A nanobody against a STAS domain protein

The surface this nanobody covers is mostly helical: a hydrophobic patch of alanine, valine, leucine and phenylalanine, with a glutamate beside it and arginines on either flank. It belongs to a STAS domain-containing protein from a Gammaproteobacteria bacterium.

Target sequence: MSEAQLQEEGRSLKISGDLNRETVPDLMRQLEARLQQHPGEKICINLQAVTRSDSAGLALLVECRRLMRLQQGSLCFEGLPEQMQHMAQISGLTDFLR

Starting nanobody: QVQLQESGGGLVQAGGSLRLSCAASGSFSSIFRMGWYRQAPGKQRELVAHSYFDAFSDYADSVKGRFTISRDNAKNTVYLQMNSLKPEDTAVYYCNAGVLTLSGDDYDYWGQGTQVTVSS

Modelled complex:
Amino acid sequence: MSEAQLQEEGRSLKISGDLNRETVPDLMRQLEARLQQHPGEKICINLQAVTRSDSAGLALLVECRRLMRLQQGSLCFEGLPEQMQHMAQISGLTDFLR
Amino acid sequence: QVQLQESGGGLVQAGGSLRLSCAASGSFSSIFRMGWYRQAPGKQRELVAHSYFDAFSDYADSVKGRFTISRDNAKNTVYLQMNSLKPEDTAVYYCNAGVLTLSGDDYDYWGQGTQVTVSS
Repeated sequence: MSEAQLQEEGRSLKISGDLNRETVPDLMRQLEARLQQHPGEKICINLQAVTRSDSAGLALLVECRRLMRLQQGSLCFEGLPEQMQHMAQISGLTDFLR
Repeated sequence: QVQLQESGGGLVQAGGSLRLSCAASGSFSSIFRMGWYRQAPGKQRELVAHSYFDAFSDYADSVKGRFTISRDNAKNTVYLQMNSLKPEDTAVYYCNAGVLTLSGDDYDYWGQGTQVTVSS
């Protein structure tokens, strides 16, 4: 069974576990709800504890960045795992996630 | 620039089916999201379904189990199969695409909408 978790610590969010089509839809809803509470702010998402990811994980990051941009905030990413970095390069998203 | 062309709307009896199509054309690095929204008279536009890359789809609760989004990435086309249609599904349906440029910027594009009318 694939699992992923979201933990909030102040203005920092931590994601752990596997990011795939089974875990991301619910995680996306949780993230959107939390991020909407921080309009105009800079929020960082720590990804160090992400163990595996596919393109569902990239979709999550793109949508969260868009949400923060639309509410005049910004999103930063910390600890981007090597496999997500590789996948971003293949999808042409390298500048987006730096 | 990306253009979205919708087709497949029309009039159908309650309990019937329709299939909507939306083809994307233009210049882009990748389309990370394709989807459908709808707006009924006097209501807010609402999400119907999204398809993210080839990874997963997300549906509004009101259509789950009746509607299926699918995607042909080779043709940059998204489909919405609508089964067991109800009068409350009557709305203008809009295609939406989230597009990434070569520089990594993301943009939203919208179609002009297609009318779906479900008669009782």

All structures and binding outcomes here are computed predictions, not measurements. Residues are numbered sequentially along each chain, not by an antibody scheme. Each candidate mutates the binder and is compared with the working design, the best so far.

The first candidate puts phenylalanine in place of Ser29, a CDR1 residue that only grazes target Ser91. It ranks worse and is set aside. No reliable pose emerges, so it is only a guess that the ring fits poorly in this version of the loop.

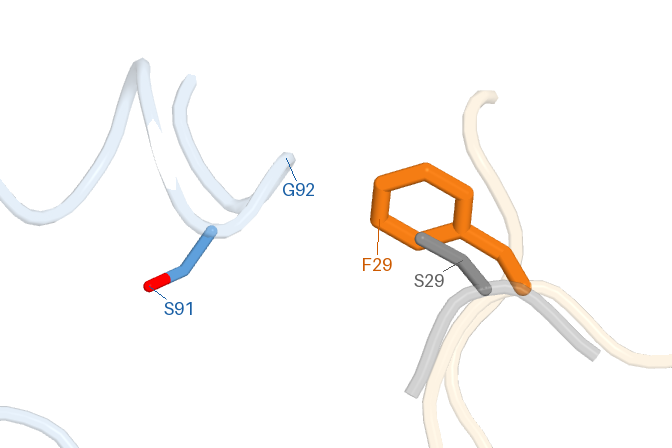
Phenylalanine in place of Ser29 near target Ser91 and Gly92, with the old side chain gray, the new one orange and target residues blue. Dashes in these pictures mark polar contacts in a single prediction; a bond that most other predictions lack is treated as absent in the text.

Next come glycine in place of Phe53, phenylalanine in place of Leu100 and arginine in place of Asp106. In CDR2, Phe53 lies against target Ser55, Leu58 and Ala59; in CDR3, Leu100 meets target Val62 and Leu93, and Asp106 pairs with target Arg65 and Arg69. Computed binding goes down sharply, leaving no dependable pose. Facing arginines with another arginine is a plausible cause, but so are the lost ring and the added bulk.

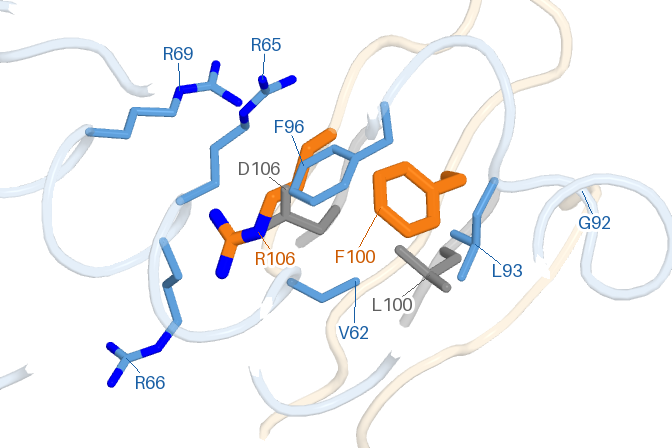
Arginine in place of Asp106 and phenylalanine in place of Leu100, with target Val62, Arg65, Arg69 and Leu93.

Glutamate in place of Asp58 lengthens a CDR2 side chain that forms a salt bridge with target Arg29. The candidate ranks about the same and is not kept. The glutamate finds no lasting partner, which suggests that this bridge contributes little.

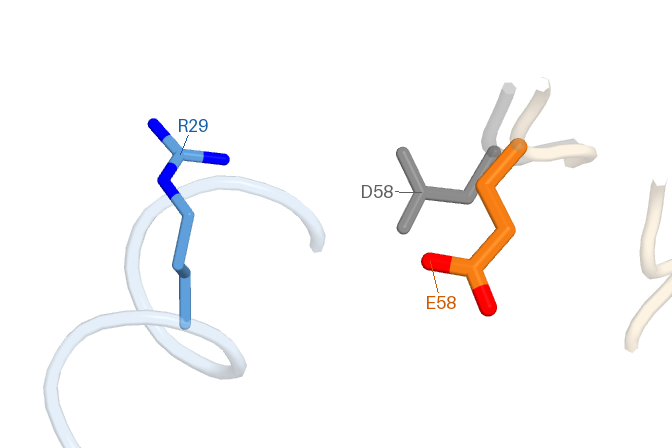
Glutamate in place of Asp58, with target Arg29.

Another candidate combines valine in place of Ala55, aspartate in place of Leu102 and asparagine in place of Asp108. Ala55 nestles against target Ser55 and Ala56, Leu102 brushes target Gly92, and Asp108 pairs with target Arg66. The predicted loss is large, and the binder cannot be placed reliably. Crowding, a misplaced charge or the missing salt bridge could each be responsible.

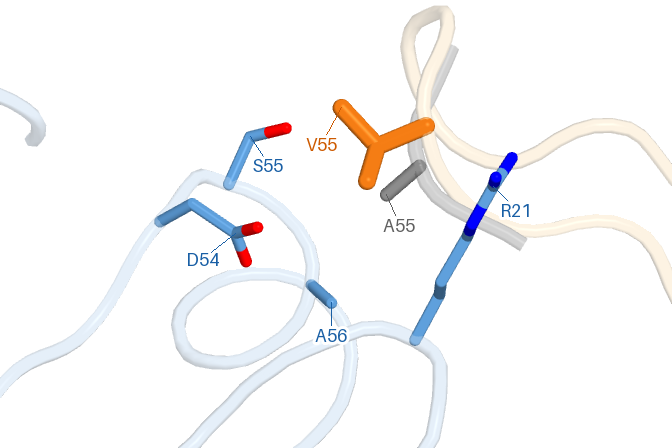
Valine in place of Ala55, with target Arg21, Asp54, Ser55 and Ala56.

Tryptophan in place of Asp58 trades the salt bridge to target Arg29 for a large ring. This is predicted to impair binding. The tryptophan hardly reaches that arginine, and binder Phe53 loses contact with target Ser55. Since glutamate gives up the bridge harmlessly, bulk is the likelier problem, though the lost charge may count too.

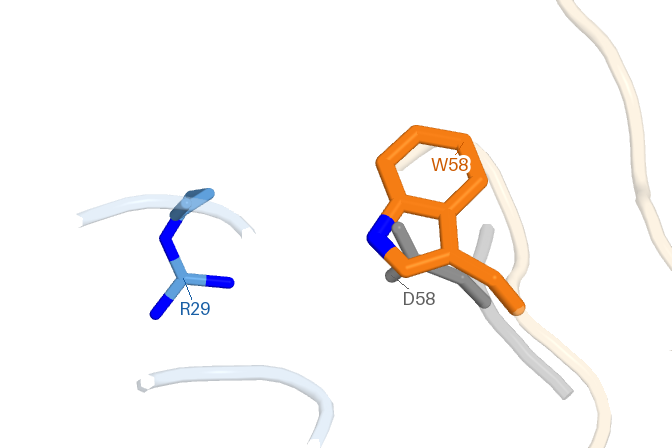
Tryptophan in place of Asp58, with target Arg29.

Phenylalanine in place of Tyr52 removes just a hydroxyl from a CDR2 ring resting on target Met28, Ala59 and Glu63. The candidate ranks far worse. There is no trustworthy pose to inspect, but the hydroxyl may suit the polar surroundings of that glutamate better than a bare ring edge does.

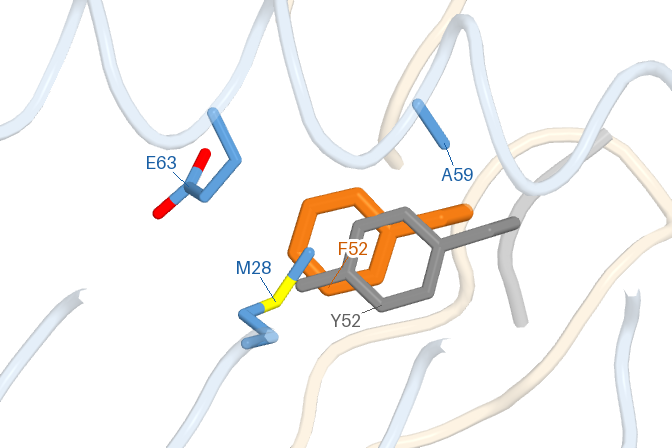
Phenylalanine in place of Tyr52, with target Met28, Ala59 and Glu63.

Valine in place of Phe56 shrinks a CDR2 side chain that spans target Arg21, Val24, Pro25 and Ala56. A large predicted loss follows, with no convincing pose. Valine is hydrophobic too, but probably too short to cover the same surface.

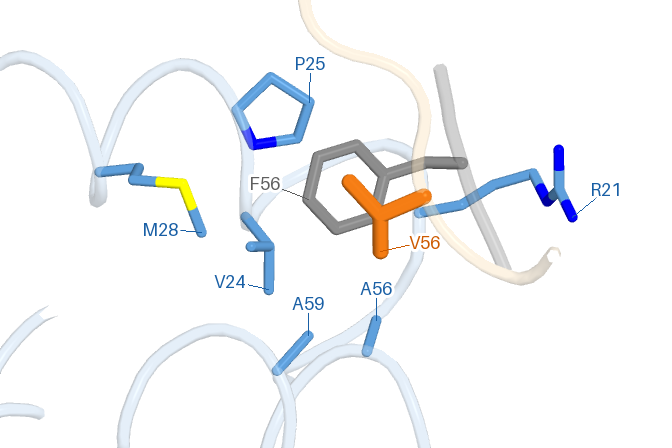
Valine in place of Phe56, with target Arg21, Val24, Pro25 and Ala56.

Isoleucine in place of Leu100 moves a branch point in the CDR3 side chain touching target Val62 and Leu93. Computed binding goes up, and this becomes the working design. The isoleucine contacts target Leu93 and Phe96, binder Ser30 gains a hydrogen bond to the backbone of target Ser91, and binder Asp106 settles against target Arg66. These adjustments seem to outweigh the loss of the bridge from binder Asp58 to target Arg29.

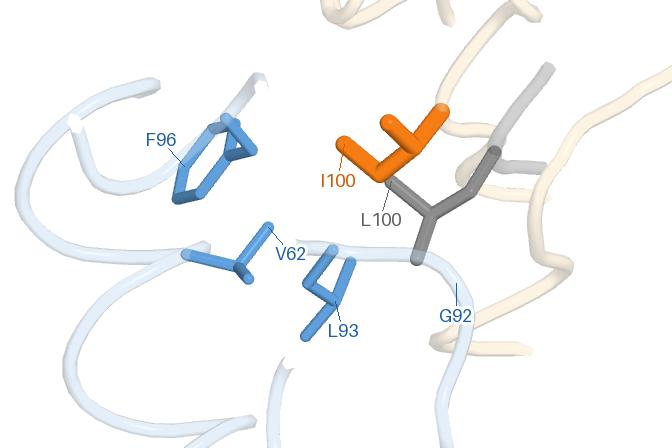
Isoleucine in place of Leu100, with target Val62, Leu93 and Phe96.

Serine in place of Phe32 removes a CDR1 ring lying against target Val62 and Glu63. The mutation is predicted to improve binding and is carried forward. The serine hydrogen-bonds to that glutamate and the pose shifts: binder Phe53 reaches target Val62, and the backbones of binder Asp54 and Ala55 bond to target Arg21. Binder Ser29 and Ser30 release the backbone of target Gly92 and Ser91, and binder Arg33 packs less on target Glu63. A small hydrogen-bond donor probably suits the carboxylate and lets CDR2 seat more closely.

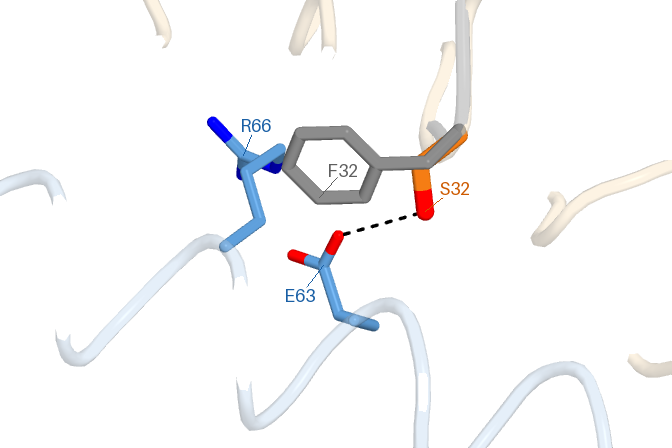
Serine in place of Phe32, with target Glu63 and Arg66 and the old binder laid onto the new pose.

Proline in place of Leu102 alters a CDR3 residue that now leans on target Phe96. It ranks worse. The proline merely skims target Asp95, and the pose shifts: binder Ser29 and Ser30 regain their earlier bonds, binder Ser32 leaves target Glu63 for Val62, and binder Tyr52 and Phe53 lose target Met28 and Val62, respectively. Lost packing or proline's constrained backbone could drive this movement.

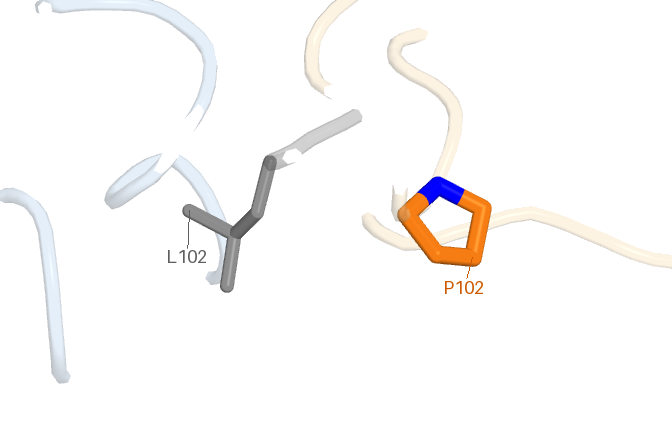
Proline in place of Leu102, with the old binder laid onto the new pose.

Glutamate in place of Asp54, glycine in place of Ala55 and leucine in place of Ile100 arrive together. The first two positions bond through their backbones to target Arg21, Ala55 also touches target Ser55, and Ile100 now meets target Arg66 and Phe96. Computed binding goes down steeply. No pose is reliable, and this candidate alone cannot apportion the blame.

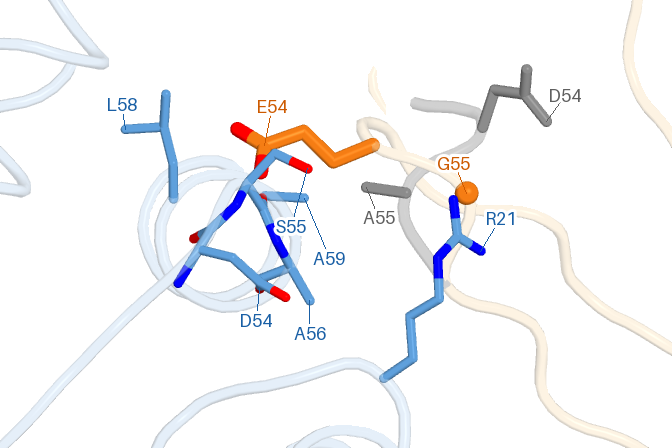
Glutamate in place of Asp54 and glycine in place of Ala55, laid onto the earlier pose, with target Arg21, Ser55 and Ala56.

Glutamate in place of Asp54 then comes alone, at a position whose backbone bonds to target Arg21. It ranks far worse, so it could account for the preceding loss. The glutamate makes no stable contact, and the pose shifts much as it does with the proline. The shorter aspartate may hold the CDR2 turn in a shape that presents its backbone to the arginine.

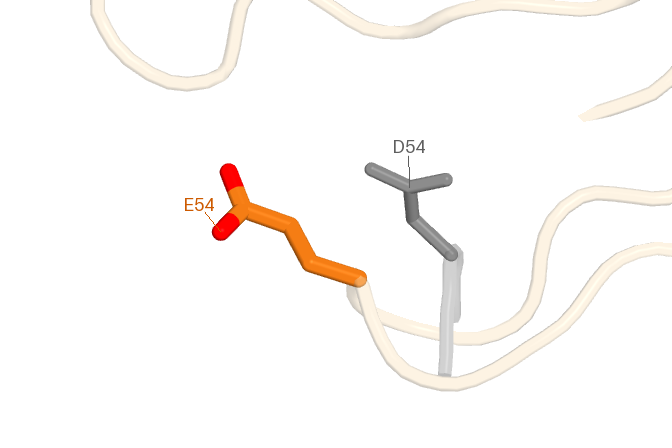
Glutamate in place of Asp54 on the binder.

Isoleucine in place of Tyr107 changes a CDR3 residue whose backbone hydrogen-bonds to target Arg66. The result is a predicted loss. That bond disappears and the same shift recurs, parting binder Ser32 from target Glu63. Even a backbone contact can depend on the side chain, perhaps because it sets the loop's shape.

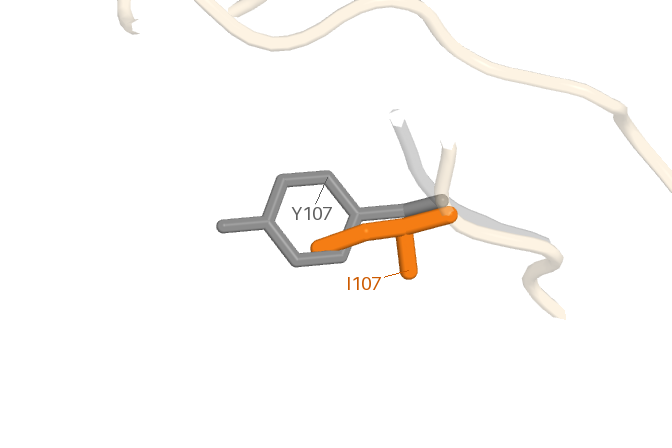
Isoleucine in place of Tyr107, with the old binder laid onto the new pose.

Serine in place of Gly104 adds a side chain where the CDR3 backbone now bonds to target Arg69. The candidate ranks better and becomes the working design. The contacts are unchanged and do not explain the gain; serine may simply make the loop less flexible.

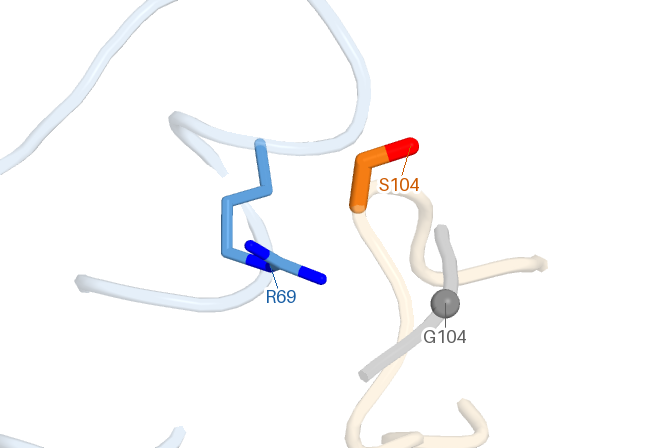
Serine in place of Gly104, with target Arg69 and the old binder laid onto the new pose.

Threonine in place of Ser57 adds a methyl group to a CDR2 residue that scarcely reaches target Pro25. Computed binding is essentially unchanged, and the working design stays. The threonine remains just as peripheral, although binder Leu102 picks up a contact with target Asp95.

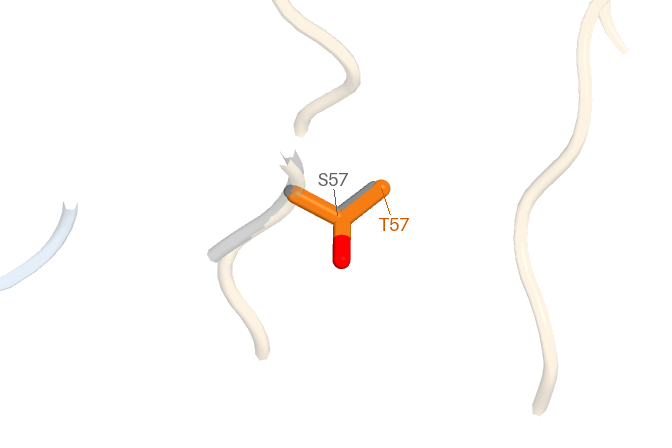
Threonine in place of Ser57 on the binder.

The next candidate joins phenylalanine in place of Ser29, threonine in place of Ser57 and leucine in place of Ile100. Ser29 now grazes target Phe96, Ser57 grazes target Pro25, and Ile100 rests on target Arg66 and Phe96. Together they bring a predicted gain, and all three are kept. The new ring packs against target Phe96, the leucine adds target Val62, the threonine stays marginal, and binder Asp106 loses packing against target Arg69. Fuller hydrophobic coverage is a reasonable explanation, but no single mutation can take the credit. Both Phe29 and Leu100 ranked below their alternatives while the binder carried Phe32, so context appears to matter.

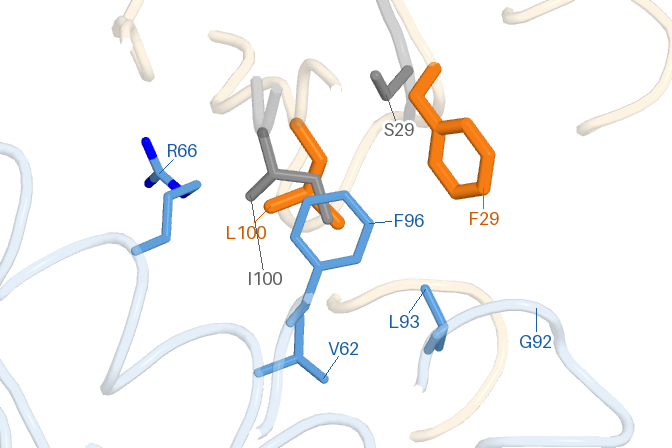
Leucine in place of Ile100 and phenylalanine in place of Ser29, with target Val62, Arg66 and Phe96.

Phenylalanine in place of Ser32 restores the original ring where the serine bonds to target Glu63. This is predicted to impair binding severely, and no credible pose is found. The result supports the idea that this spot favors a small polar residue.

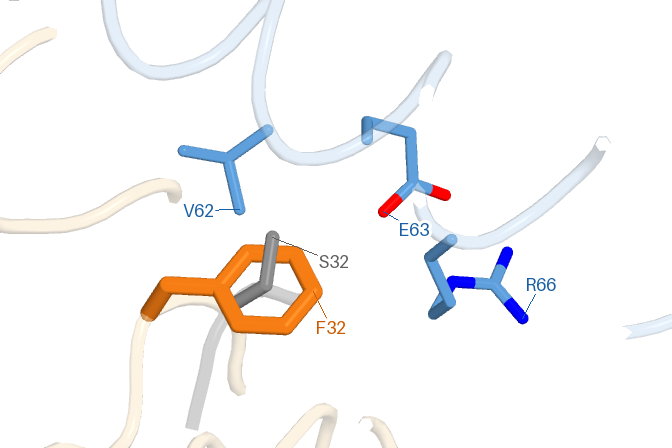
Phenylalanine in place of Ser32, with target Val62, Glu63 and Arg66.

Phenylalanine in place of Ser32 also appears alongside isoleucine in place of Ser30 and glycine in place of Asp105. Ser32 holds target Glu63, Ser30 has no steady partner, and Asp105 brushes target Arg69. The candidate ranks far worse. The isoleucine reaches target Phe96, the glycine stays marginal, and binder Ser103 and Asp108 gain contacts with target Arg69 and Leu70, respectively. The new ring covers target Ala59, Val62 and Glu63, while binder Phe53 loses target Ala59, Val62 and Leu93, suggesting that the two rings compete for one patch.

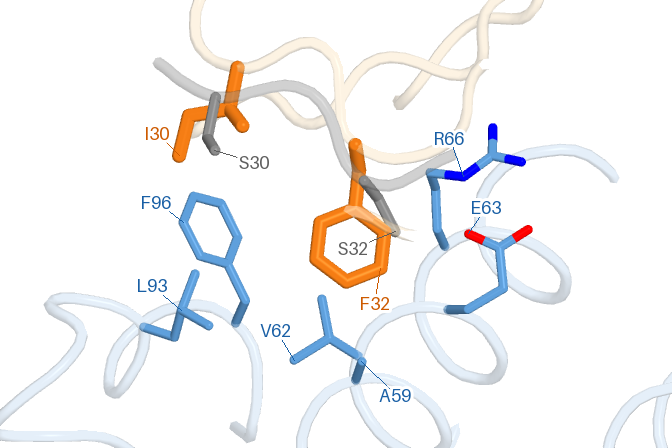
Phenylalanine in place of Ser32 and isoleucine in place of Ser30, with target Ala59, Val62, Glu63 and Phe96.

Asparagine in place of Ser104 enlarges the residue whose backbone bonds to target Arg69. Predicted binding holds about level, so serine stays. Asparagine keeps the bond and adds packing against the arginine to no evident benefit, consistent with a position that works mainly through its backbone.

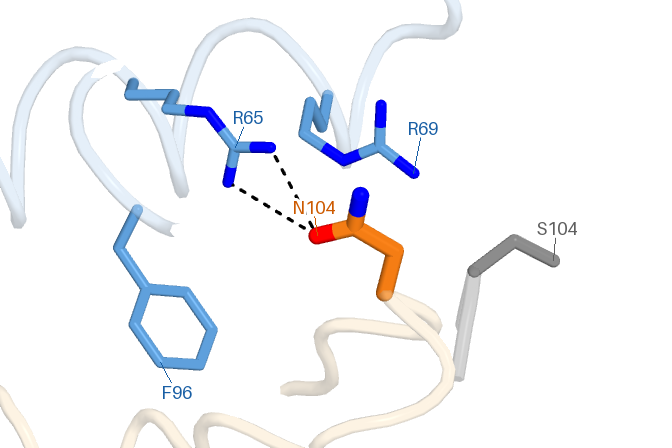
Asparagine in place of Ser104, with target Arg65, Arg69 and Phe96.

The best design overall carries phenylalanine in place of Ser29, serine in place of Phe32, threonine in place of Ser57 and serine in place of Gly104, with Leu100 restored. It ranks far better than the start, and its interface is predicted with confidence.

Final nanobody: QVQLQESGGGLVQAGGSLRLSCAASGSFFSISRMGWYRQAPGKQRELVAHSYFDAFTDYADSVKGRFTISRDNAKNTVYLQMNSLKPEDTAVYYCNAGVLTLSSDDYDYWGQGTQVTVSS

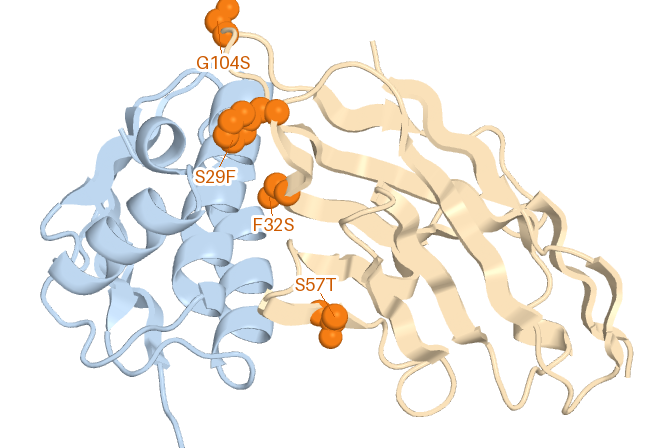
The final complex, with the target pale blue, the binder pale orange and side chains that differ from the start as orange spheres.

The predictions favor an aromatic CDR2 at the heart of the interface: binder Tyr52, hydroxyl included, against target Met28 and Glu63; binder Phe53 over target Ala59, Val62 and Leu93; and binder Phe56 across the surface around target Val24 and Ala56. Between these rings, binder Asp54 and Ala55 offer their backbones to target Arg21. Binder position 32 does best with a small hydrogen-bond donor for target Glu63, which also pairs with binder Arg33.

Around target Phe96, the favored design gathers hydrophobic side chains at binder positions 29, 100 and 102. Binder Asp106 and Asp108 meet target Arg69 and Arg66, though neither is tested alone, and serine or asparagine suits binder position 104. The predictions argue against a ring at binder position 32, tryptophan at 58, a lengthened Asp54, a shortened Phe56, proline at 102 and isoleucine at 107. On this surface, even a hydroxyl removed or a methylene added in CDR2 can bring a large predicted loss.